Q: The target is a bacterial DUF2960 domain-containing protein: MAFKITYTYGKKTKEIGYANDKFNSIYDAIAAAEGINLASFHAMEEQLAQVCRRDKKSVKDYRENYFKELGFSNIVIERDAKE

The starting binder is a nanobody, numbered sequentially along its chain: EVQLVESGGGVVQPGGSLRLSCAASGFTRSIAWAYWYRQAAGIERELIAAIFADGKENYVDSVKGRFTISRDNSENTMYLQMNSLRAEDTGLYYCATFEFSGRRPPPLYWGQGTLVTVSS

A model of the two together, with the target as the first chain:
């Protein structure tokens, strides 16, 4: 079953294919598509997850805000129809 | 050049209060994010509070209800209000932020820290 991601970056809306076995998350996929390194993003994400284990909302908020500040918006993932 | 400078640390008795400041300079736009960390002796630096660009606040359980993170965009300064201080709050307090000025990845900047001592 295949997925696709639609997102806006730099005032342009783009669509990419997505497979879970290639990327750990939709954020990894769209960053790779735009050539953005996520090492520091993942380092902070890990700190938030370890320190705020009982507050899963903190990690979700971090991911969403980080990508919004990078300039991403309108991130939607959908299952592809059968071809 | 981008700088973060913490201030407001000091010696306080248990139950007391302190307000830490994190003044930012050299950023191309107002700081929208803040992370506060603390580091006790012999322990790795730990994240304790965060405020995101949309104003959402996040706290670890050990400080919830006692600490409040805030920002003043007009002064480009972030704050940590610390109430009901305990001996275990003793440590070096750092602020940190990402600079979203078009660099990819955005760099993470740190202050030098301000010392808080809660002595009984």
């Amino acid at each position: 079953m295949a997925f696709k991601i639609t997102y806006t970056y730099g005032k342009k809306t783009k669509e990419i294919g997505y497979a879970n076995d290639k990327f750990n998350s939709i954020y990894d996929a769209i960053a790779a598509a735009e050539g953005i390194n996520l090492a520091s993003f993942h380092a902070m994400e890990e700190q938030l997850a370890q320190v705020c284990r009982r507050d899963k909302k903190s990690v979700k908020d971090y991911r969403e805000n980080y990508f919004k500040e990078l300039g991403f918006s309108n991130i939607v993932i959908e299952r592809d129809a059968k071809e | 050049e981008v700088q973060l400078v913490e201030s407001g640390g000091g010696v306080v008795q248990p139950g007391g209060s302190l307000r830490l400041s994190c003044a930012a300079s050299g950023f191309t736009r107002s700081i929208a994010w803040a992370y506060w960390y603390r580091q006790a002796a012999g322990i790795e630096r730990e994240l304790i509070a965060a405020i995101f660009a949309d104003g959402k606040e996040n706290y670890v359980d050990s400080v919830k209800g006692r600490f409040t993170i805030s920002r003043d965009n007009s002064e480009n300064t972030m704050y940590l209000q610390m109430n009901s201080l305990r001996a275990e709050d003793t440590g070096l307090y750092y602020c940190a932020t990402f600079e979203f000025s078009g660099r990819r990845p955005p760099p993470l900047y740190w202050g030098q820290g301000t010392l808080v001592t809660v002595s009984s």

A: Every structure and binding outcome here comes from a prediction of the interface, not from a measurement.

Q: What does K56R do in the binder's CDR2?

A: It comes out ahead in the prediction and becomes the running best. Lys56 forms a salt bridge with target Asp61 but lies near the positive charge of target Lys57. Arg56 keeps the bridge without that close approach in this model, so its broader charged group may reach the aspartate from a more comfortable position.

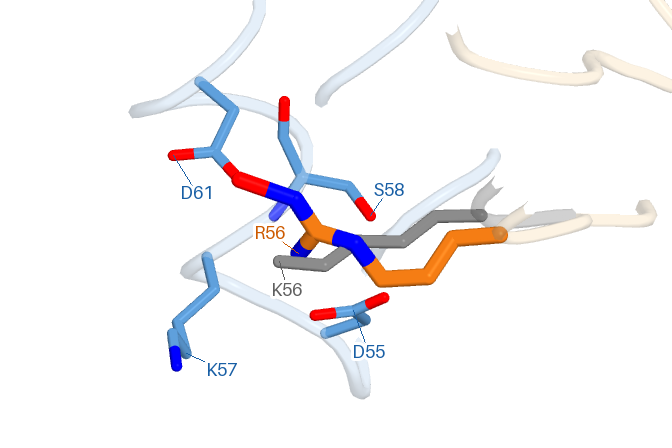
K56R is shown with the old binder laid onto the new pose, the old side chain gray, the new one orange, and target Asp55, Lys57, Ser58 and Asp61 blue. Only one of the repeated predictions is pictured each time, with dashes for its possible hydrogen bonds; only those that persist from model to model count as bonds in the text.

Q: With Arg56 in place, what about F100R in CDR3?

A: This variant is predicted to bind more weakly, so Phe100 stays. Its ring rests against target Tyr66 and Glu69, while arginine makes a salt bridge to Glu69 and lets go of Tyr66. The charge pair apparently does not repay the lost aromatic packing.

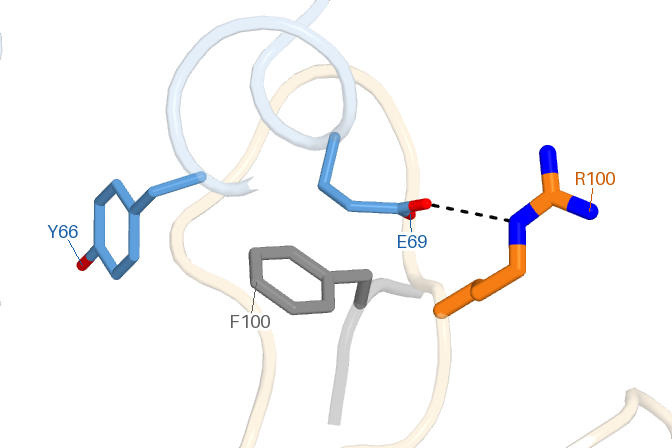
F100R is shown with target Tyr66 and Glu69.

Q: How does R104Y fare, further along that loop?

A: It falls behind in the prediction. Arg104 hydrogen-bonds to target Tyr9 and lies against both that residue and Ile36. Tyrosine instead contacts target Leu70 and bonds to its backbone. This suggests that the reach toward Tyr9 and Ile36 is worth more, and the arginine is kept.

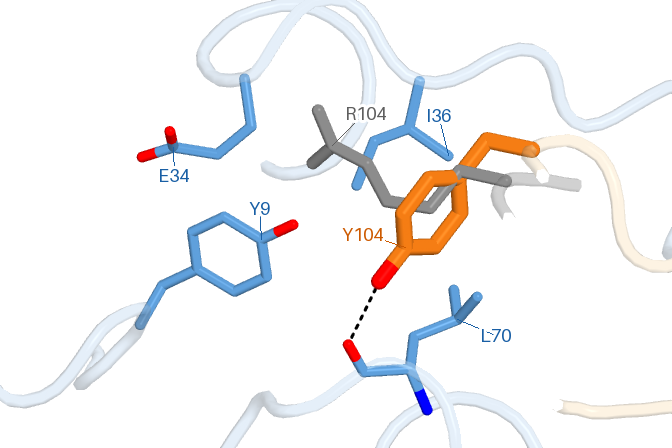
R104Y is shown with target Tyr9, Glu34, Ile36 and Leu70.

Q: What happens with R56W/N58P in CDR2?

A: Weaker binding is predicted, and neither replacement is kept. In the running best, Arg56 pairs with target Asp61, while Asn58 touches target Cys52 and hydrogen-bonds to target Ser58. The variant cannot be placed reliably on the target, so its contacts are unknown. Tryptophan removes a charge and proline constrains the backbone, and either could be responsible.

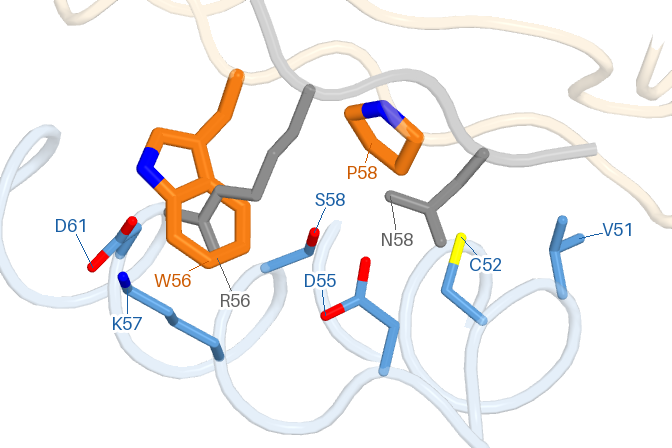
R56W/N58P is shown with target Val51, Cys52, Asp55, Lys57, Ser58 and Asp61.

Q: And P106A in CDR3?

A: The prediction puts it behind the running best. Pro106 sits against target Tyr66 and Leu70, whereas alanine only grazes target Ser40 and Tyr66. Binder Arg104 also loses its bond to target Tyr9 and its contact with Ile36, so the proline ring may both fill space and hold the loop in shape.

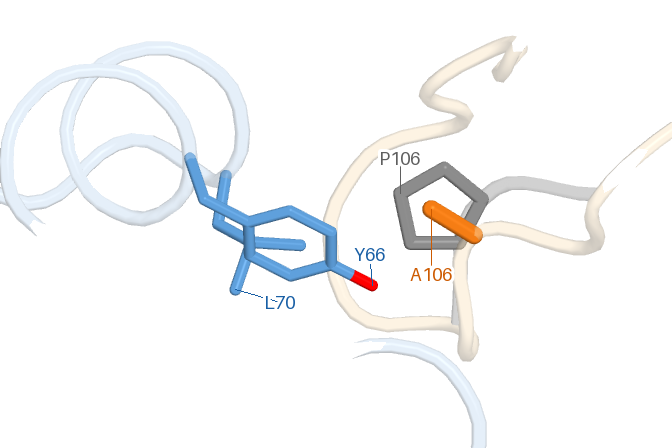
P106A is shown with target Tyr66 and Leu70.

Q: What does P106E do at the same position?

A: It is also predicted to bind more weakly, and Pro106 remains. Glutamate finds no lasting partner in place of target Tyr66 and Leu70, and binder Arg104 again loses its bond to target Tyr9 and its packing with Ile36. Such different replacements sharing these losses points to the missing proline as the likely cause.

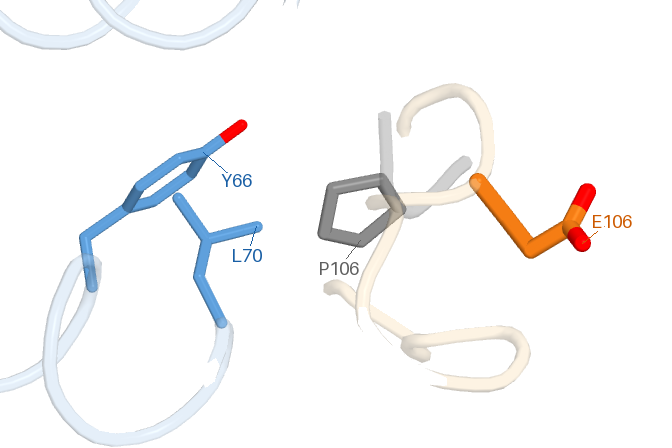
P106E is shown beside target Tyr66 and Leu70.

Q: Back in CDR2, how does N58D compare?

A: It comes out behind in the prediction. Like asparagine, aspartate touches target Cys52 and hydrogen-bonds to target Ser58, but it brings a negative charge close to target Asp55. Since the shape hardly changes, repulsion is a plausible explanation.

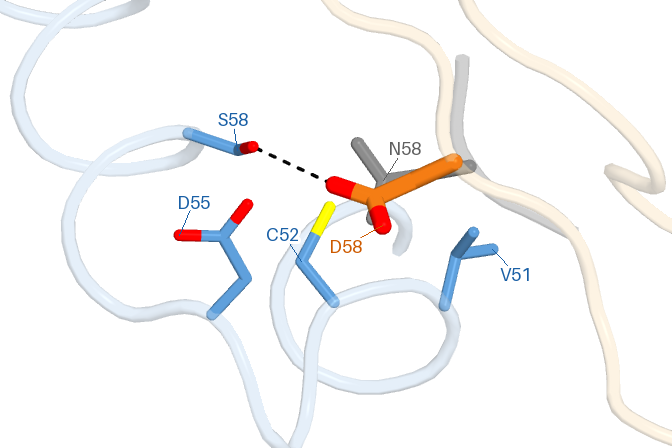
N58D is shown with target Val51, Cys52, Asp55 and Ser58.

Q: And N58S?

A: Predicted binding is weaker, so the running best still carries only K56R. Where asparagine packs with target Cys52 and bonds to target Ser58, serine merely brushes both. It is neutral and polar, but seems too short to engage this patch.

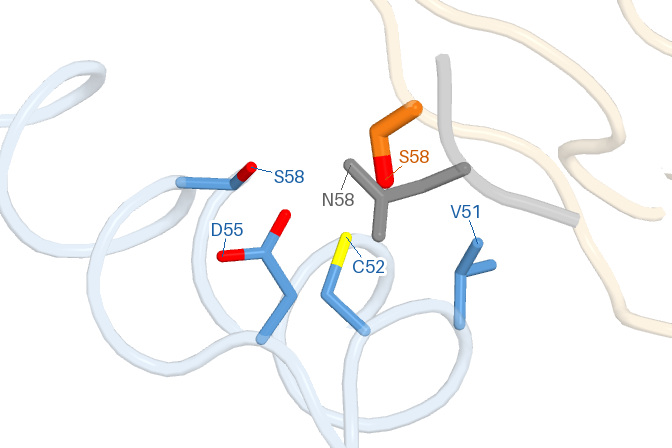
N58S is shown beside target Val51, Cys52, Asp55 and Ser58.

Q: What comes of A32R/N58V, spanning CDR1 and CDR2?

A: The pair is predicted to bind more tightly, and both replacements join Arg56 in the running best. Ala32 has no stable contact with the target, whereas Arg32 forms a salt bridge with target Glu69. Val58 gives up the hydrogen bond to target Ser58 but lies against target Val51 as well as Cys52, a nonpolar patch that should suit it. The backbone of binder Asp54 also gains a hydrogen bond to target Asn65. Because the replacements arrive together, neither can be credited alone.

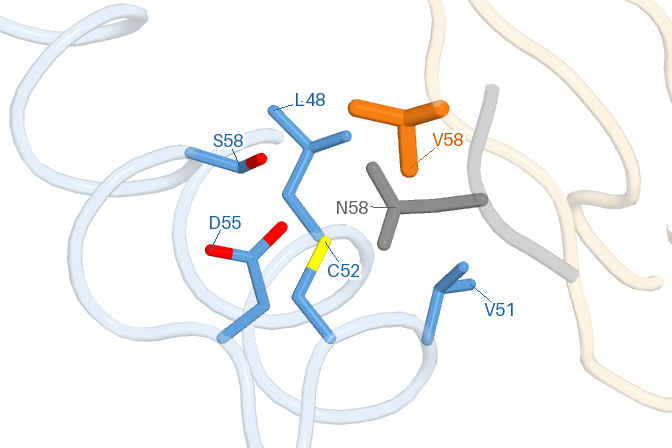
N58V is shown with target Leu48, Val51, Cys52, Asp55 and Ser58.

Q: On that background, what does A50V do in CDR2?

A: It trails in the prediction and is dropped. Alanine and valine both make only glancing contact with target Leu48, so the added bulk gains little there. Elsewhere some packing appears, while binder Arg56 loses its packing with target Ser58. These contacts do not clearly explain the result.

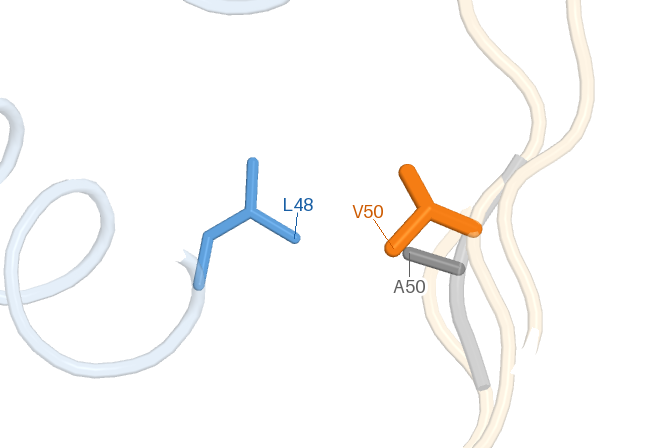
A50V is shown with target Leu48.

Q: What about P105N in CDR3?

A: It comes out about level in the prediction, and the running best keeps Pro105. Either side chain rests against target Asn37. With asparagine, the backbones of binder Arg104 and Pro106 gain hydrogen bonds to target Asn37 and Ser40, respectively, to no clear advantage. This proline appears easier to replace than its neighbor at 106.

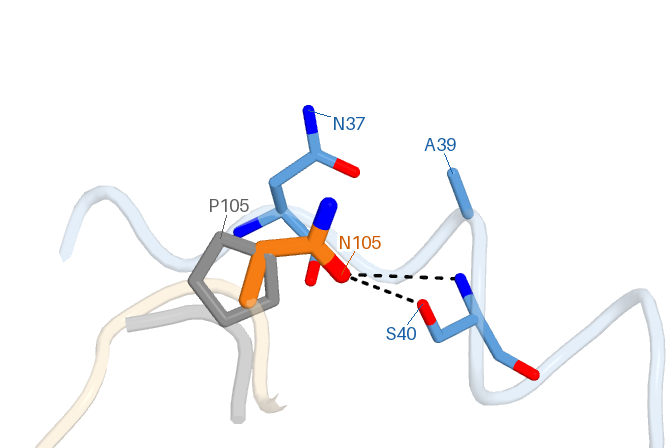
P105N is shown with target Asn37, Ala39 and Ser40.

Q: How does A50V/R104F fare?

A: This variant is predicted to bind more weakly and is set aside. Val50, like alanine, scarcely reaches target Leu48. Phe104 keeps contact with target Ile36 and adds Leu70, but cannot make arginine's hydrogen bonds to target Tyr9 and the Glu34 backbone. That loss may matter, as with R104Y, although A50V is unfavorable alone and the phenylalanine's share is uncertain.

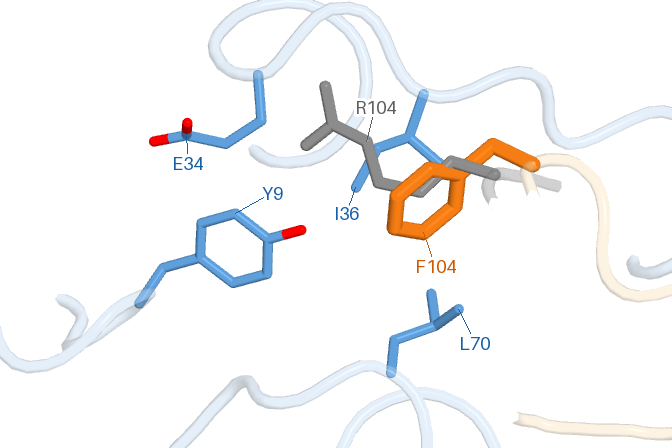
R104F is shown with target Tyr9, Glu34, Ile36 and Leu70.

Q: And R32D/V58W?

A: It lands far behind in the prediction, so Arg32 and Val58 stay. They supply the salt bridge to target Glu69 and the packing with target Val51 and Cys52, while the variant yields no trustworthy arrangement of the complex. Aspartate might repel Glu69 and tryptophan might be too large for valine's place, but their effects cannot be separated.

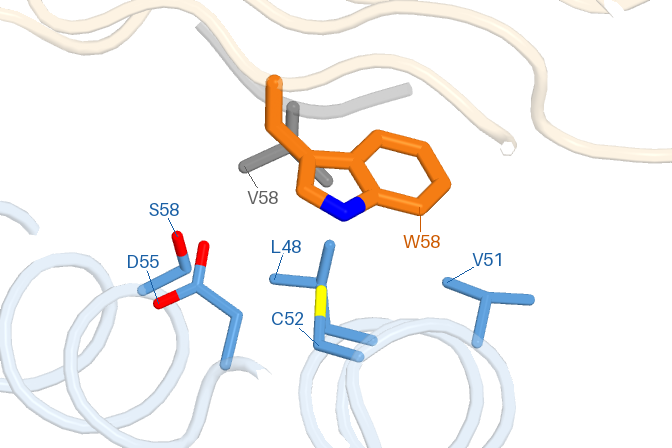
V58W is shown with target Leu48, Val51, Cys52, Asp55 and Ser58.

Q: What does F98Y do in CDR3?

A: Tighter binding is predicted, and Tyr98 enters the running best. Phe98 lies against target Met44 and Tyr66. Tyrosine gives up the Met44 contact, keeps Tyr66 and adds a hydrogen bond to target Tyr62. Binder Trp33 also gains a hydrogen bond to target Glu69. The likely benefit is a polar partner for the new hydroxyl while the ring stays packed.

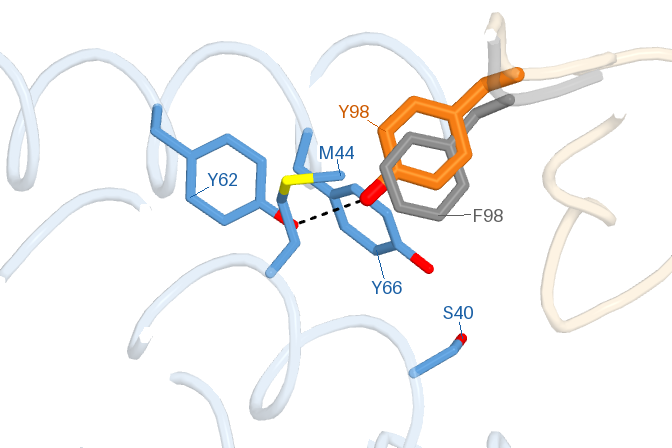
F98Y is shown with target Ser40, Met44, Tyr62 and Tyr66.

Q: What follows from Y35R/R104E, in CDR1 and CDR3?

A: The variant is predicted to bind far more weakly, and both replacements are discarded. In the running best, Tyr35 contacts target Met44, and Arg104 engages target Tyr9 and Ile36. The new complex is too uncertain to read contacts from. A charge beside nonpolar Met44 could be costly, as could a shorter, acidic side chain that cannot donate arginine's hydrogen bonds.

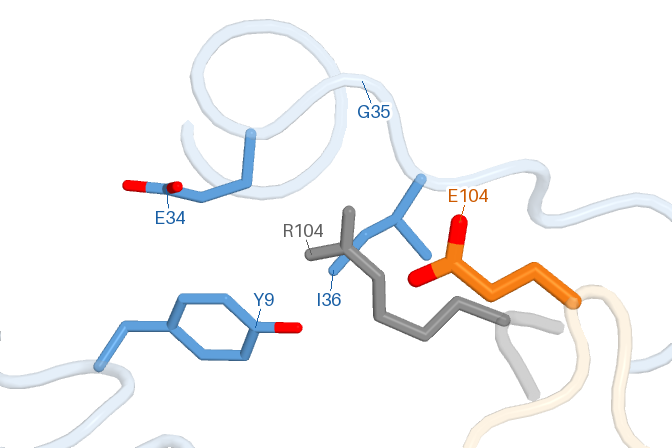
R104E is shown with target Tyr9, Glu34, Gly35 and Ile36.

Q: How does F52W in CDR2 compare?

A: It comes out behind in the prediction, leaving Phe52 in place. Phenylalanine fits against target Leu48, Asp61 and Tyr62, and tryptophan keeps these while adding Asn65. However, binder Arg32 loses its packing with target Glu69. The larger ring may disturb its neighbors, though the contacts do not settle the cause.

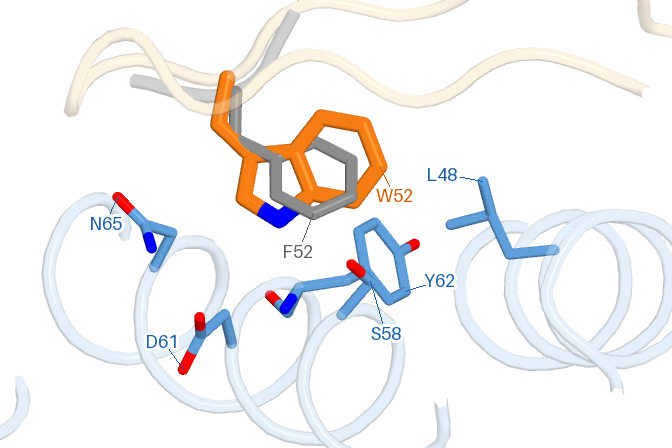
F52W is shown with target Leu48, Ser58, Asp61, Tyr62 and Asn65.

Q: And A53K, at the adjacent position?

A: Much weaker binding is predicted, so Ala53 stays. Alanine sits against target Glu69. Lysine keeps that contact and adds a salt bridge, and binder Arg29 pairs with the same glutamate. Meanwhile binder Arg32 loses its packing with Glu69, binder Trp33 loses its hydrogen bond to it, and binder Phe52 parts from target Asp61. A long, charged side chain may crowd a site that is already well occupied.

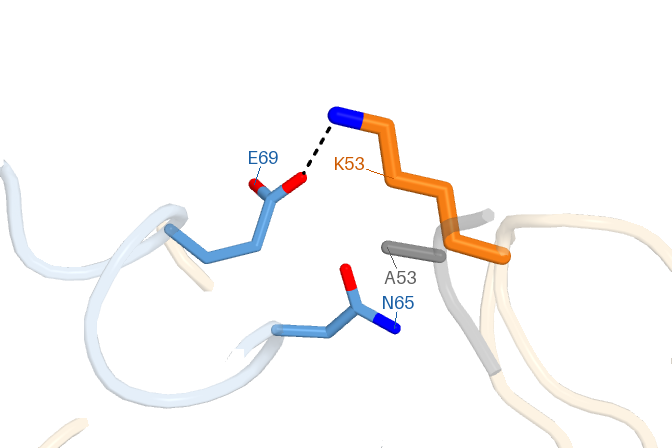
A53K is shown with target Asn65 and Glu69.

Q: Which design is best overall?

A: The nanobody carrying A32R/K56R/N58V/F98Y comes out far ahead of the start in the prediction, with a confidently modelled interface. Its sequence is: EVQLVESGGGVVQPGGSLRLSCAASGFTRSIRWAYWYRQAAGIERELIAAIFADGREVYVDSVKGRFTISRDNSENTMYLQMNSLRAEDTGLYYCATYEFSGRRPPPLYWGQGTLVTVSS

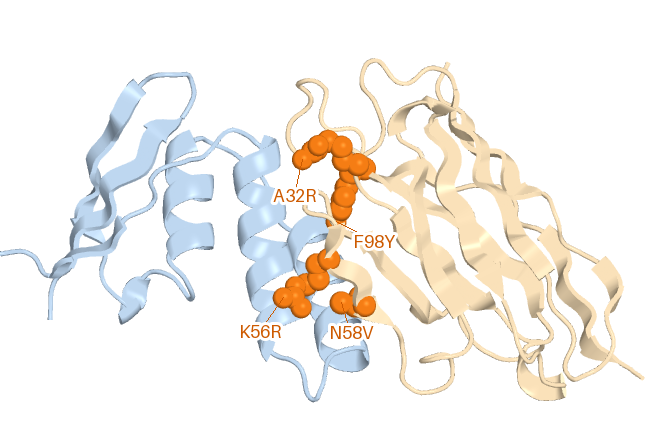
The whole final complex is shown with the target pale blue, the binder pale orange and the side chains that differ from the start as orange spheres.

Q: What does this target want from a binder?

A: The predictions favor rings against the target's helical surface around Tyr62, Tyr66 and Leu70, supplied by binder Trp33, Phe52, Tyr98, Phe100 and Pro106, with the hydroxyl of Tyr98 adding a hydrogen bond. Binder Tyr35 and the framework residues Tyr37 and Leu47 cover the target's stretch from Met44 to Val51, although none of them is varied alone.

Around that packing, they favor arginine at binder position 56, facing target Asp61, and at 104, reaching target Tyr9. As a pair, they also favor binder Arg32 beside target Glu69 and a compact, nonpolar Val58 against target Cys52.

They disfavor enlarging binder Ala50, Phe52 or Ala53, giving up the rings of Phe100 or Pro106, trading Arg104 for an aromatic residue, and putting an acidic or very short side chain at 58. An added salt bridge is not expected to help when it costs existing packing and hydrogen bonds.